# Stepwise mutation of a minibinder against a Deinococcus cold-shock protein

The target is a cold-shock protein from Deinococcus.

Target sequence: MTDPQRVTAHFGEDLGGASLPGSITAMEGRGGVLRVALTPPTDGPQPSTGSECELEMHDGGRFRFVVTELLPESAEYRMKLLGKG

Starting binder sequence: SYSKKEVKKILKDYLEEEKELRKEYPNYSKDPEDRAALDAYLFANMPETNITVKSEYMTISVNITKDEVTVKFFDKNGNELSSHTVKKPKQ

Predicted starting complex, target first:
């Protein structure tokens, strides 16, 4: 069984430092752009366009992203790679 | 998981989009090492294979073994620009 890659998105102070578990559901055809499903925050604001986060991979690898689009019907976000963390 | 055909298409689209991405997204990461590192994670569930995709401007090589994924970028002259290796998840 192959699963989407599980991640944790660590947001900054604008989201109260929230860490949201999720998964990478697709790599978009332009490279460095991902669709990421995130568990909604239980308290506080949800991520919005312009929110920056660090995605932590299964082995602790980290990459910085910025949210470029909200996909609310599936609780997904489109994110653009800014660099390695 | 991604198939070999799907990875080839992703990598080919990546090479074609490089020019357009630089025009539309000036702050988009242009560091091949950062992108290679990310791509290695995305291909970790694939079966063993070797994939090479070329354009006028660069070559991307993906080597997937039982234990790890290595993604390399080369310039048009064959010089290695970046190399990144990640371990596959156990199990």

All structures and outcomes here are computed predictions, untested in the laboratory.

## The two helices at the interface

Step 1 introduces E17D/R35Y/Y41H, which ranks higher than the starting design and becomes the running best. In the binder's first helix, Asp17 forms a salt bridge with target Arg30, replacing the glutamate's hydrogen bond to that residue's backbone. In the second helix, Tyr35 lies against target Gly31, Gly32 and Leu81, where arginine only grazes Leu81. Binder His41 keeps the tyrosine's hydrogen bond to target Asp59 and its contacts with Met57 and Phe63, but loses those with Gln5 and His58. Charge pairing and aromatic packing may both help, although no single mutation can be credited.

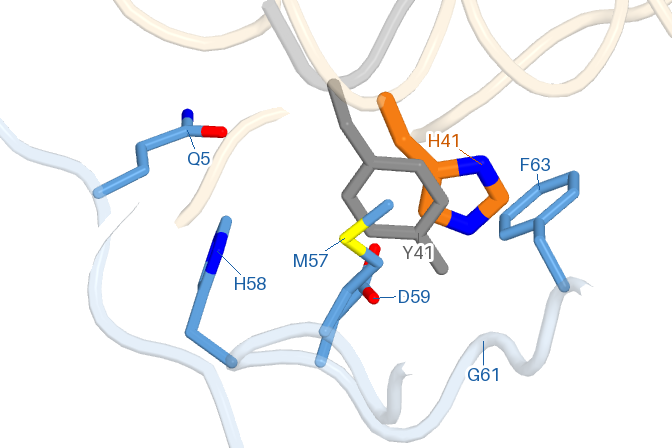
Y41H beside target Gln5, Met57, Asp59 and Phe63, with the old side chain in gray, the new one in orange and target residues in blue. Dashes in these pictures mark polar contacts in a single prediction; the text follows the consensus of the predictions, so the two can differ.

Step 2, D34T in the second helix, scores below the running best and is dropped. Binder Asp34 touches target Gly83 and Lys84 and hydrogen-bonds to the Lys84 backbone. Threonine touches both and adds Leu81, but loses that bond, and the backbone pairing of binder Ser29 with target Leu81 also disappears. The extra packing apparently cannot replace these polar interactions.

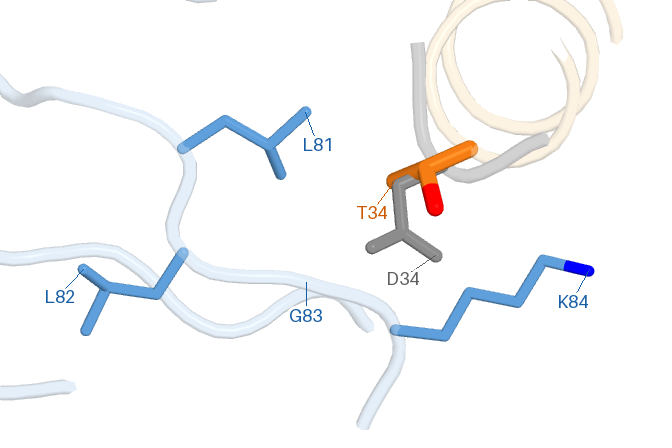
D34T beside target Leu81, Leu82, Gly83 and Lys84.

In step 3, L21M in the first helix leaves the ranking about the same, so leucine stays. Both side chains rest against target Arg30, as might be expected of nonpolar residues of similar size. Changes elsewhere, including a new contact between binder Tyr25 and target Thr68, bring no net benefit.

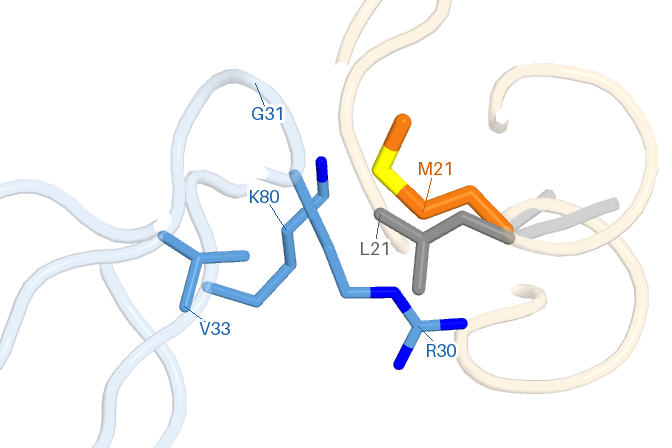
L21M with target Arg30, Gly31, Val33 and Lys80.

Step 4 makes F43Y in the second helix, which is predicted to weaken binding and is not kept. Either ring meets target Met27. Binder Tyr35 gains a hydrogen bond to target Lys80, while binder Tyr14 loses touch with target Arg30. The added hydroxyl may be poorly suited to a nonpolar neighbor, but the contacts do not settle the cause.

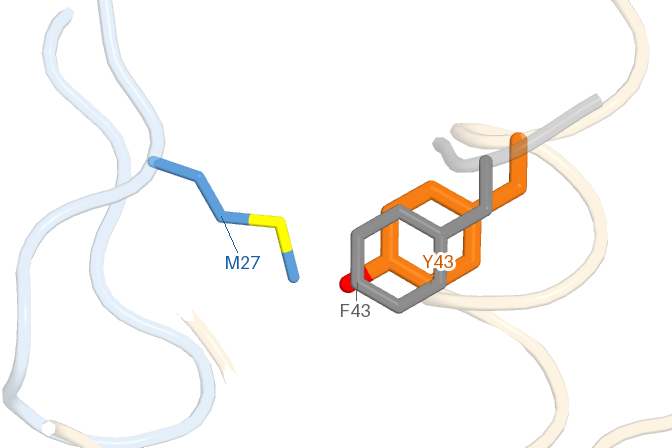
F43Y next to target Met27.

With L38H, step 5 ranks far lower than the running best and is discarded. Binder Leu38 projects from the second helix onto target Phe63, Phe65 and Leu81. With histidine there, the model cannot place the binder reliably, so no new contacts can be described. The likely explanation is that this hydrophobic patch anchors the interface and tolerates a polar ring badly.

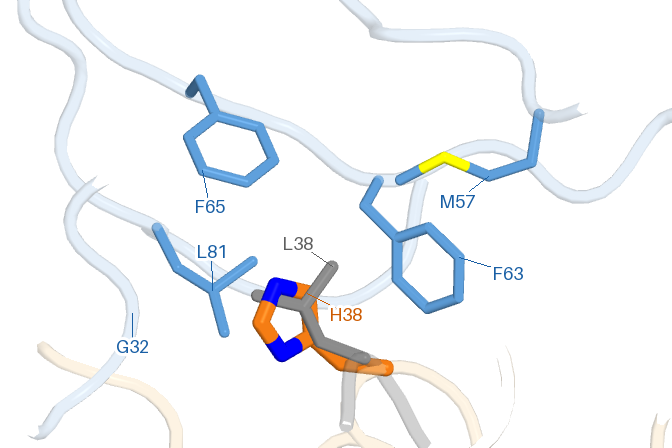
L38H among target Met57, Phe63, Phe65 and Leu81.

Step 6, D39F at the next position, scores above the running best and is carried forward. Aspartate only brushes target Met27, whereas phenylalanine settles against it, plausibly because an aromatic ring suits methionine better than a carboxylate does. Binder Tyr2 and Glu6 also engage target Met1, and binder Tyr14 trades its contact with target Arg30 for a backbone hydrogen bond with Gly29.

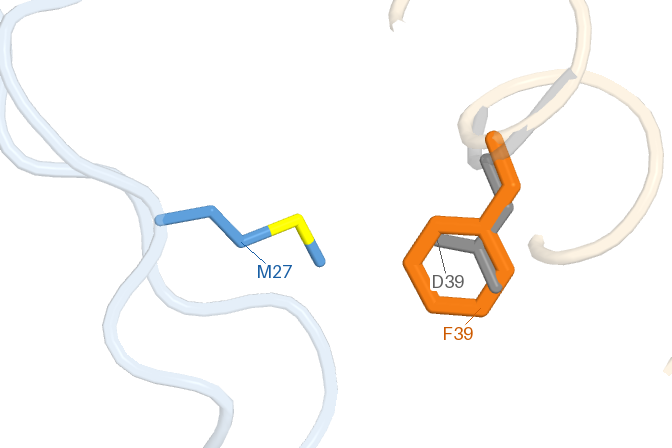
D39F next to target Met27.

Y14L, in step 7, makes the design less likely to bind, by the model, and tyrosine is retained. Leucine at this first-helix position still touches target Gly31, but the backbone hydrogen bond with Gly29 is gone, as is the contact of binder Ser29 with target Leu82. Since the lost bond involves only main-chain atoms, the ring may help indirectly by positioning the helix against the target's glycine-rich loop.

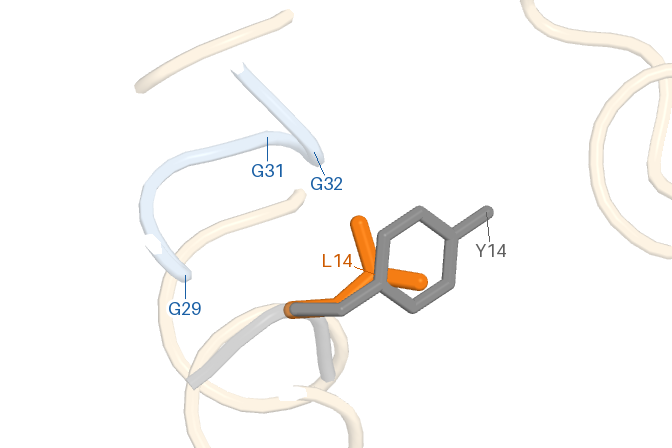
Y14L beside target Gly29, Gly31 and Gly32.

## The connecting loop and the second helix

Step 8 places Y28V in the loop between the helices; it ranks higher and becomes the running best. Valine preserves the tyrosine's contact with target Lys80, and binder Tyr25 now reaches target Val66. A smaller side chain may let the loop settle more closely on the target's strands. The gain comes despite binder Leu21 leaving target Arg30 and binder Tyr35 losing a hydrogen bond to target Lys80.

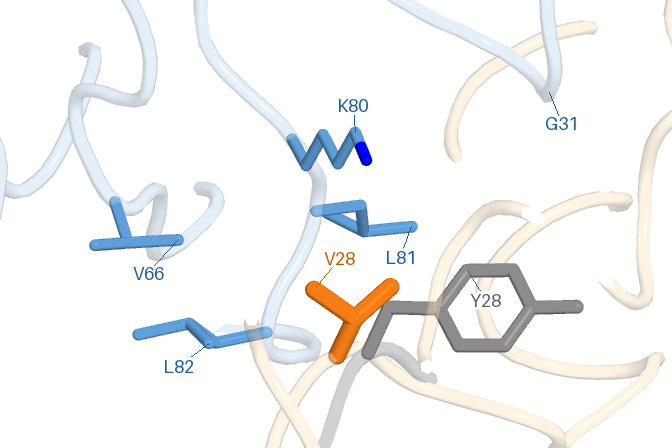
Y28V with target Val66, Lys80, Leu81 and Leu82.

Step 9 changes the same position with V28K and scores far below the running best, so valine remains. Unlike valine, lysine finds no stable partner on the target. Binder Tyr25 comes away from target Val66 and Thr68, and binder Ser29 loses its backbone bond with target Leu81. Repulsion between the new lysine and target Lys80 could account for this loosening of the loop.

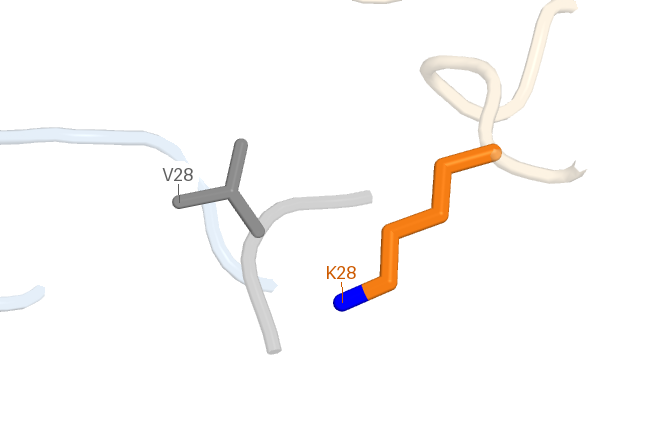
V28K, with the old binder laid onto the new pose and no target residue near enough to draw.

H41F, in the second helix, ranks about level with the running best in step 10 and is not adopted. Histidine hydrogen-bonds to target Asp59 and touches Phe63. Phenylalanine cannot form that bond and instead sits against target Met57 and Asp59. Nonpolar packing seems able to compensate for the hydrogen bond at this site.

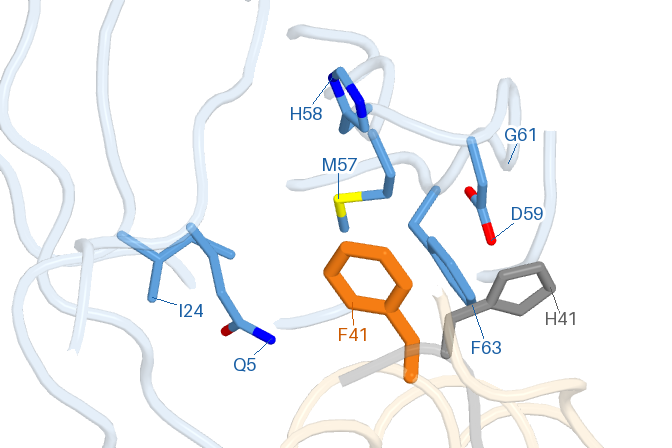
H41F among target Ile24, Met57, His58, Asp59 and Phe63.

Step 11, S29N in the connecting loop, is predicted to weaken binding greatly, and serine stays. Asparagine keeps the backbone pairing with target Leu81, but shifts its packing from Leu81 to Leu82 and adds a hydrogen bond to the Leu82 backbone. Binder Tyr25 loses target Val66. The larger side chain may displace the loop, although these modest changes do not fully explain so large a drop.

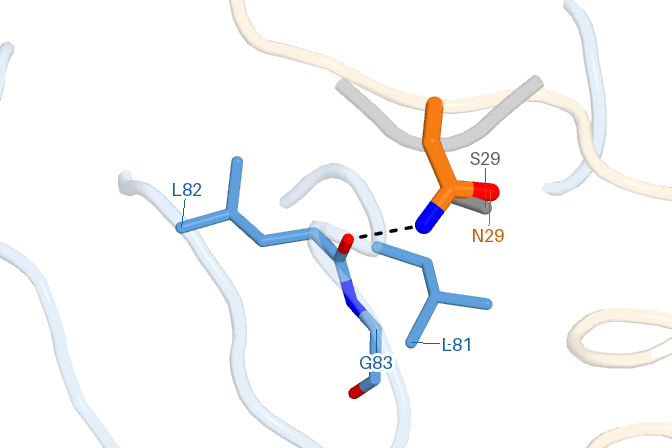
S29N beside target Leu81, Leu82 and Gly83.

## Positions in and around the interface rim

In step 12, E18M in the first helix makes no appreciable difference to the ranking and is left out. Neither glutamate nor methionine makes lasting contact with the target, and no other contacts change. The added nonpolar surface presumably has nothing on the target to cover.

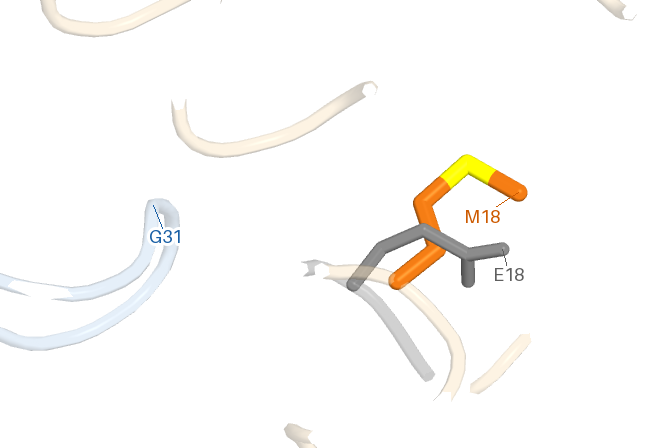
E18M with target Gly31.

Step 13 makes S82A in the binder's fourth strand. The design is more likely to bind, by the model, and becomes the running best. Neither serine nor alanine touches the target consistently. Elsewhere, binder Asp13 gains contact with target Arg30, and binder Glu33 loses a salt bridge with target Lys84. An indirect effect through the binder's fold is possible, but the contacts offer no clear explanation.

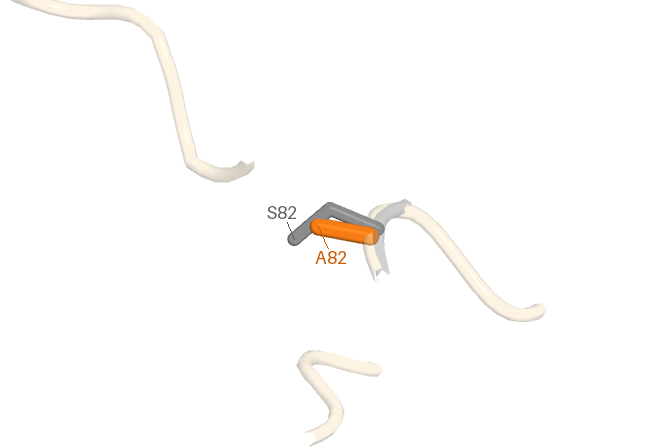
S82A, with no target residue close enough to be shown.

D34E, in the second helix, ranks lower in step 14 and is rejected. At this stage binder Asp34 rests against target Gly83, while glutamate instead hydrogen-bonds to the Lys84 backbone. Binder Leu21 moves onto target Thr68, giving up its contact with Gly32 and its hydrogen bond to Lys80, and binder Asp13 leaves target Arg30. Because the charge is unchanged, the extra length is the probable cause.

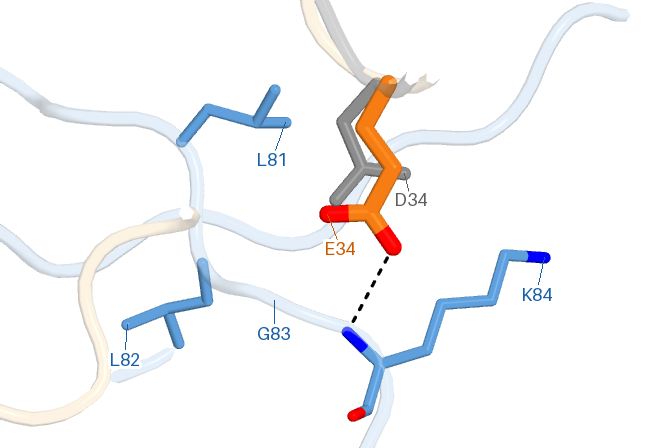
D34E alongside target residues Leu81 to Lys84.

Step 15, D13Y in the first helix, scores below the running best, and aspartate is kept. Aspartate lies against target Arg30, whereas tyrosine meets target Glu28, and binder Leu21 again loses target Gly32. Removing a negative charge beside the arginine may be costly even though the two form no salt bridge.

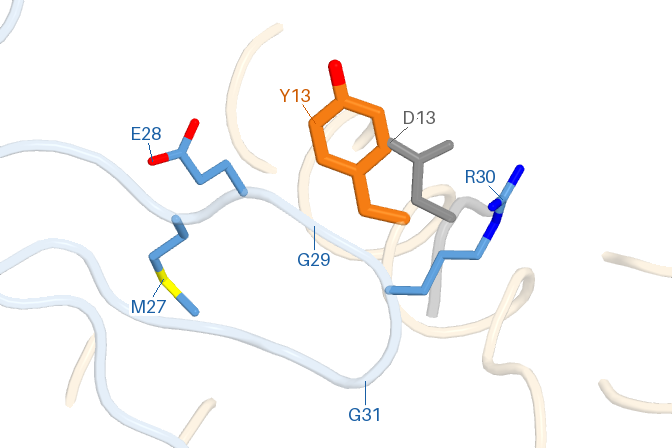
D13Y near target Met27, Glu28, Gly29, Arg30 and Gly31.

Step 16 introduces D34M, which ranks far lower and is discarded. Methionine spreads over target Leu81, Gly83 and Lys84, where aspartate touches only Gly83, and binder Lys87 and Pro89 reach target His58. However, binder Tyr14 loses target Gly31, and binder Leu21 loses its contact with target Gly32 and its hydrogen bond to Lys80. Taken with the threonine and glutamate results, this suggests that the position needs both a short side chain and a negative charge.

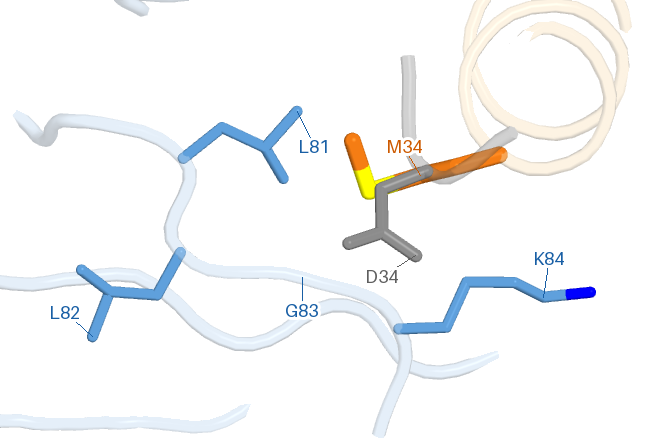
D34M with target Leu81, Leu82, Gly83 and Lys84.

In step 17, V28Y restores the original loop residue and is predicted to weaken binding sharply, so valine is retained. Tyrosine touches target Val66 and Thr68 as well as Lys80, valine's only partner. Yet binder Asp13 loses target Arg30, and binder Leu21 loses its contact with target Gly32 and its hydrogen bond to Lys80. In keeping with step 8, the bulky ring appears to fit at its neighbors' expense.

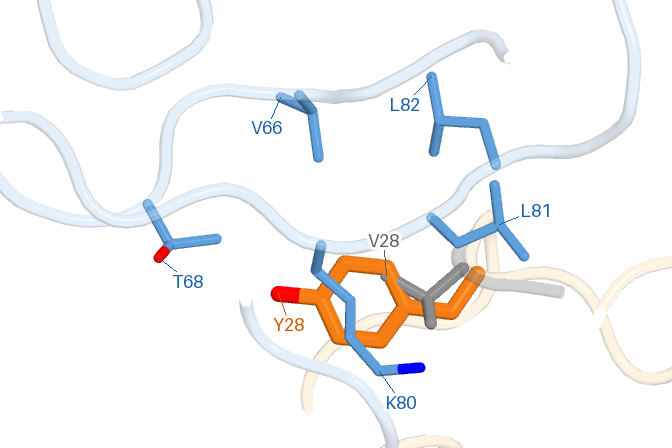
V28Y beside target Val66, Thr68 and Lys80.

## The resulting interface

The best design overall comes from step 13 and carries E17D/Y28V/R35Y/D39F/Y41H/S82A. It ranks far higher than the starting design, and its interface is predicted with confidence.

Final binder sequence: SYSKKEVKKILKDYLEDEKELRKEYPNVSKDPEDYAALFAHLFANMPETNITVKSEYMTISVNITKDEVTVKFFDKNGNELASHTVKKPKQ

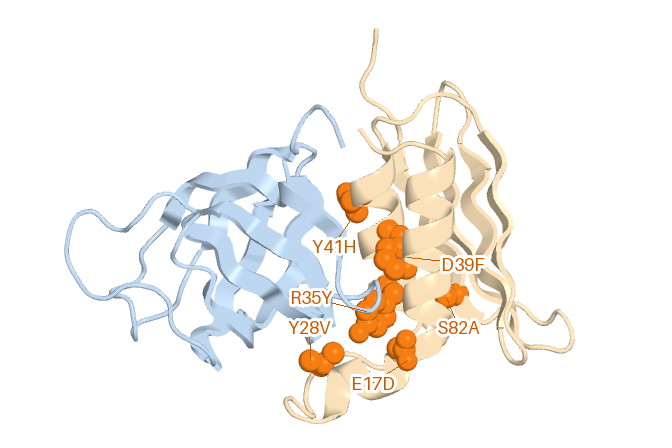
The whole final complex, with the target in pale blue, the binder in pale orange and side chains that differ from the start as orange spheres.

The predictions favor a second helix that presents nonpolar side chains to the target's hydrophobic surface. Binder Leu38 covers target Phe63, Phe65 and Leu81, while binder Phe39 and Leu42 meet target Met27. Phenylalanine is preferred to tyrosine at binder position 43, and position 41 accepts histidine or phenylalanine beside target Met57 and Asp59.

Around this core, the predictions favor an aromatic binder Tyr14 against target Gly31 and an acidic binder Asp13 beside target Arg30. Binder Asp17 and Tyr35 suit target Arg30 and Leu81 respectively, although neither is tested alone. The binder's connecting loop does best with compact residues: Val28 against target Lys80, and Ser29 paired with the backbone of target Leu81. Binder Asp34, beside target Gly83, outranks every replacement tried, and binder Ala82 helps without steady target contact.

The changes to avoid in the binder are a polar ring at position 38, a positive charge or bulky ring at 28, asparagine at 29, and a longer or uncharged side chain at 34. Several of these add local contacts while contacts elsewhere are lost, so the predictions favor side chains that let both helices and the loop sit on the target together.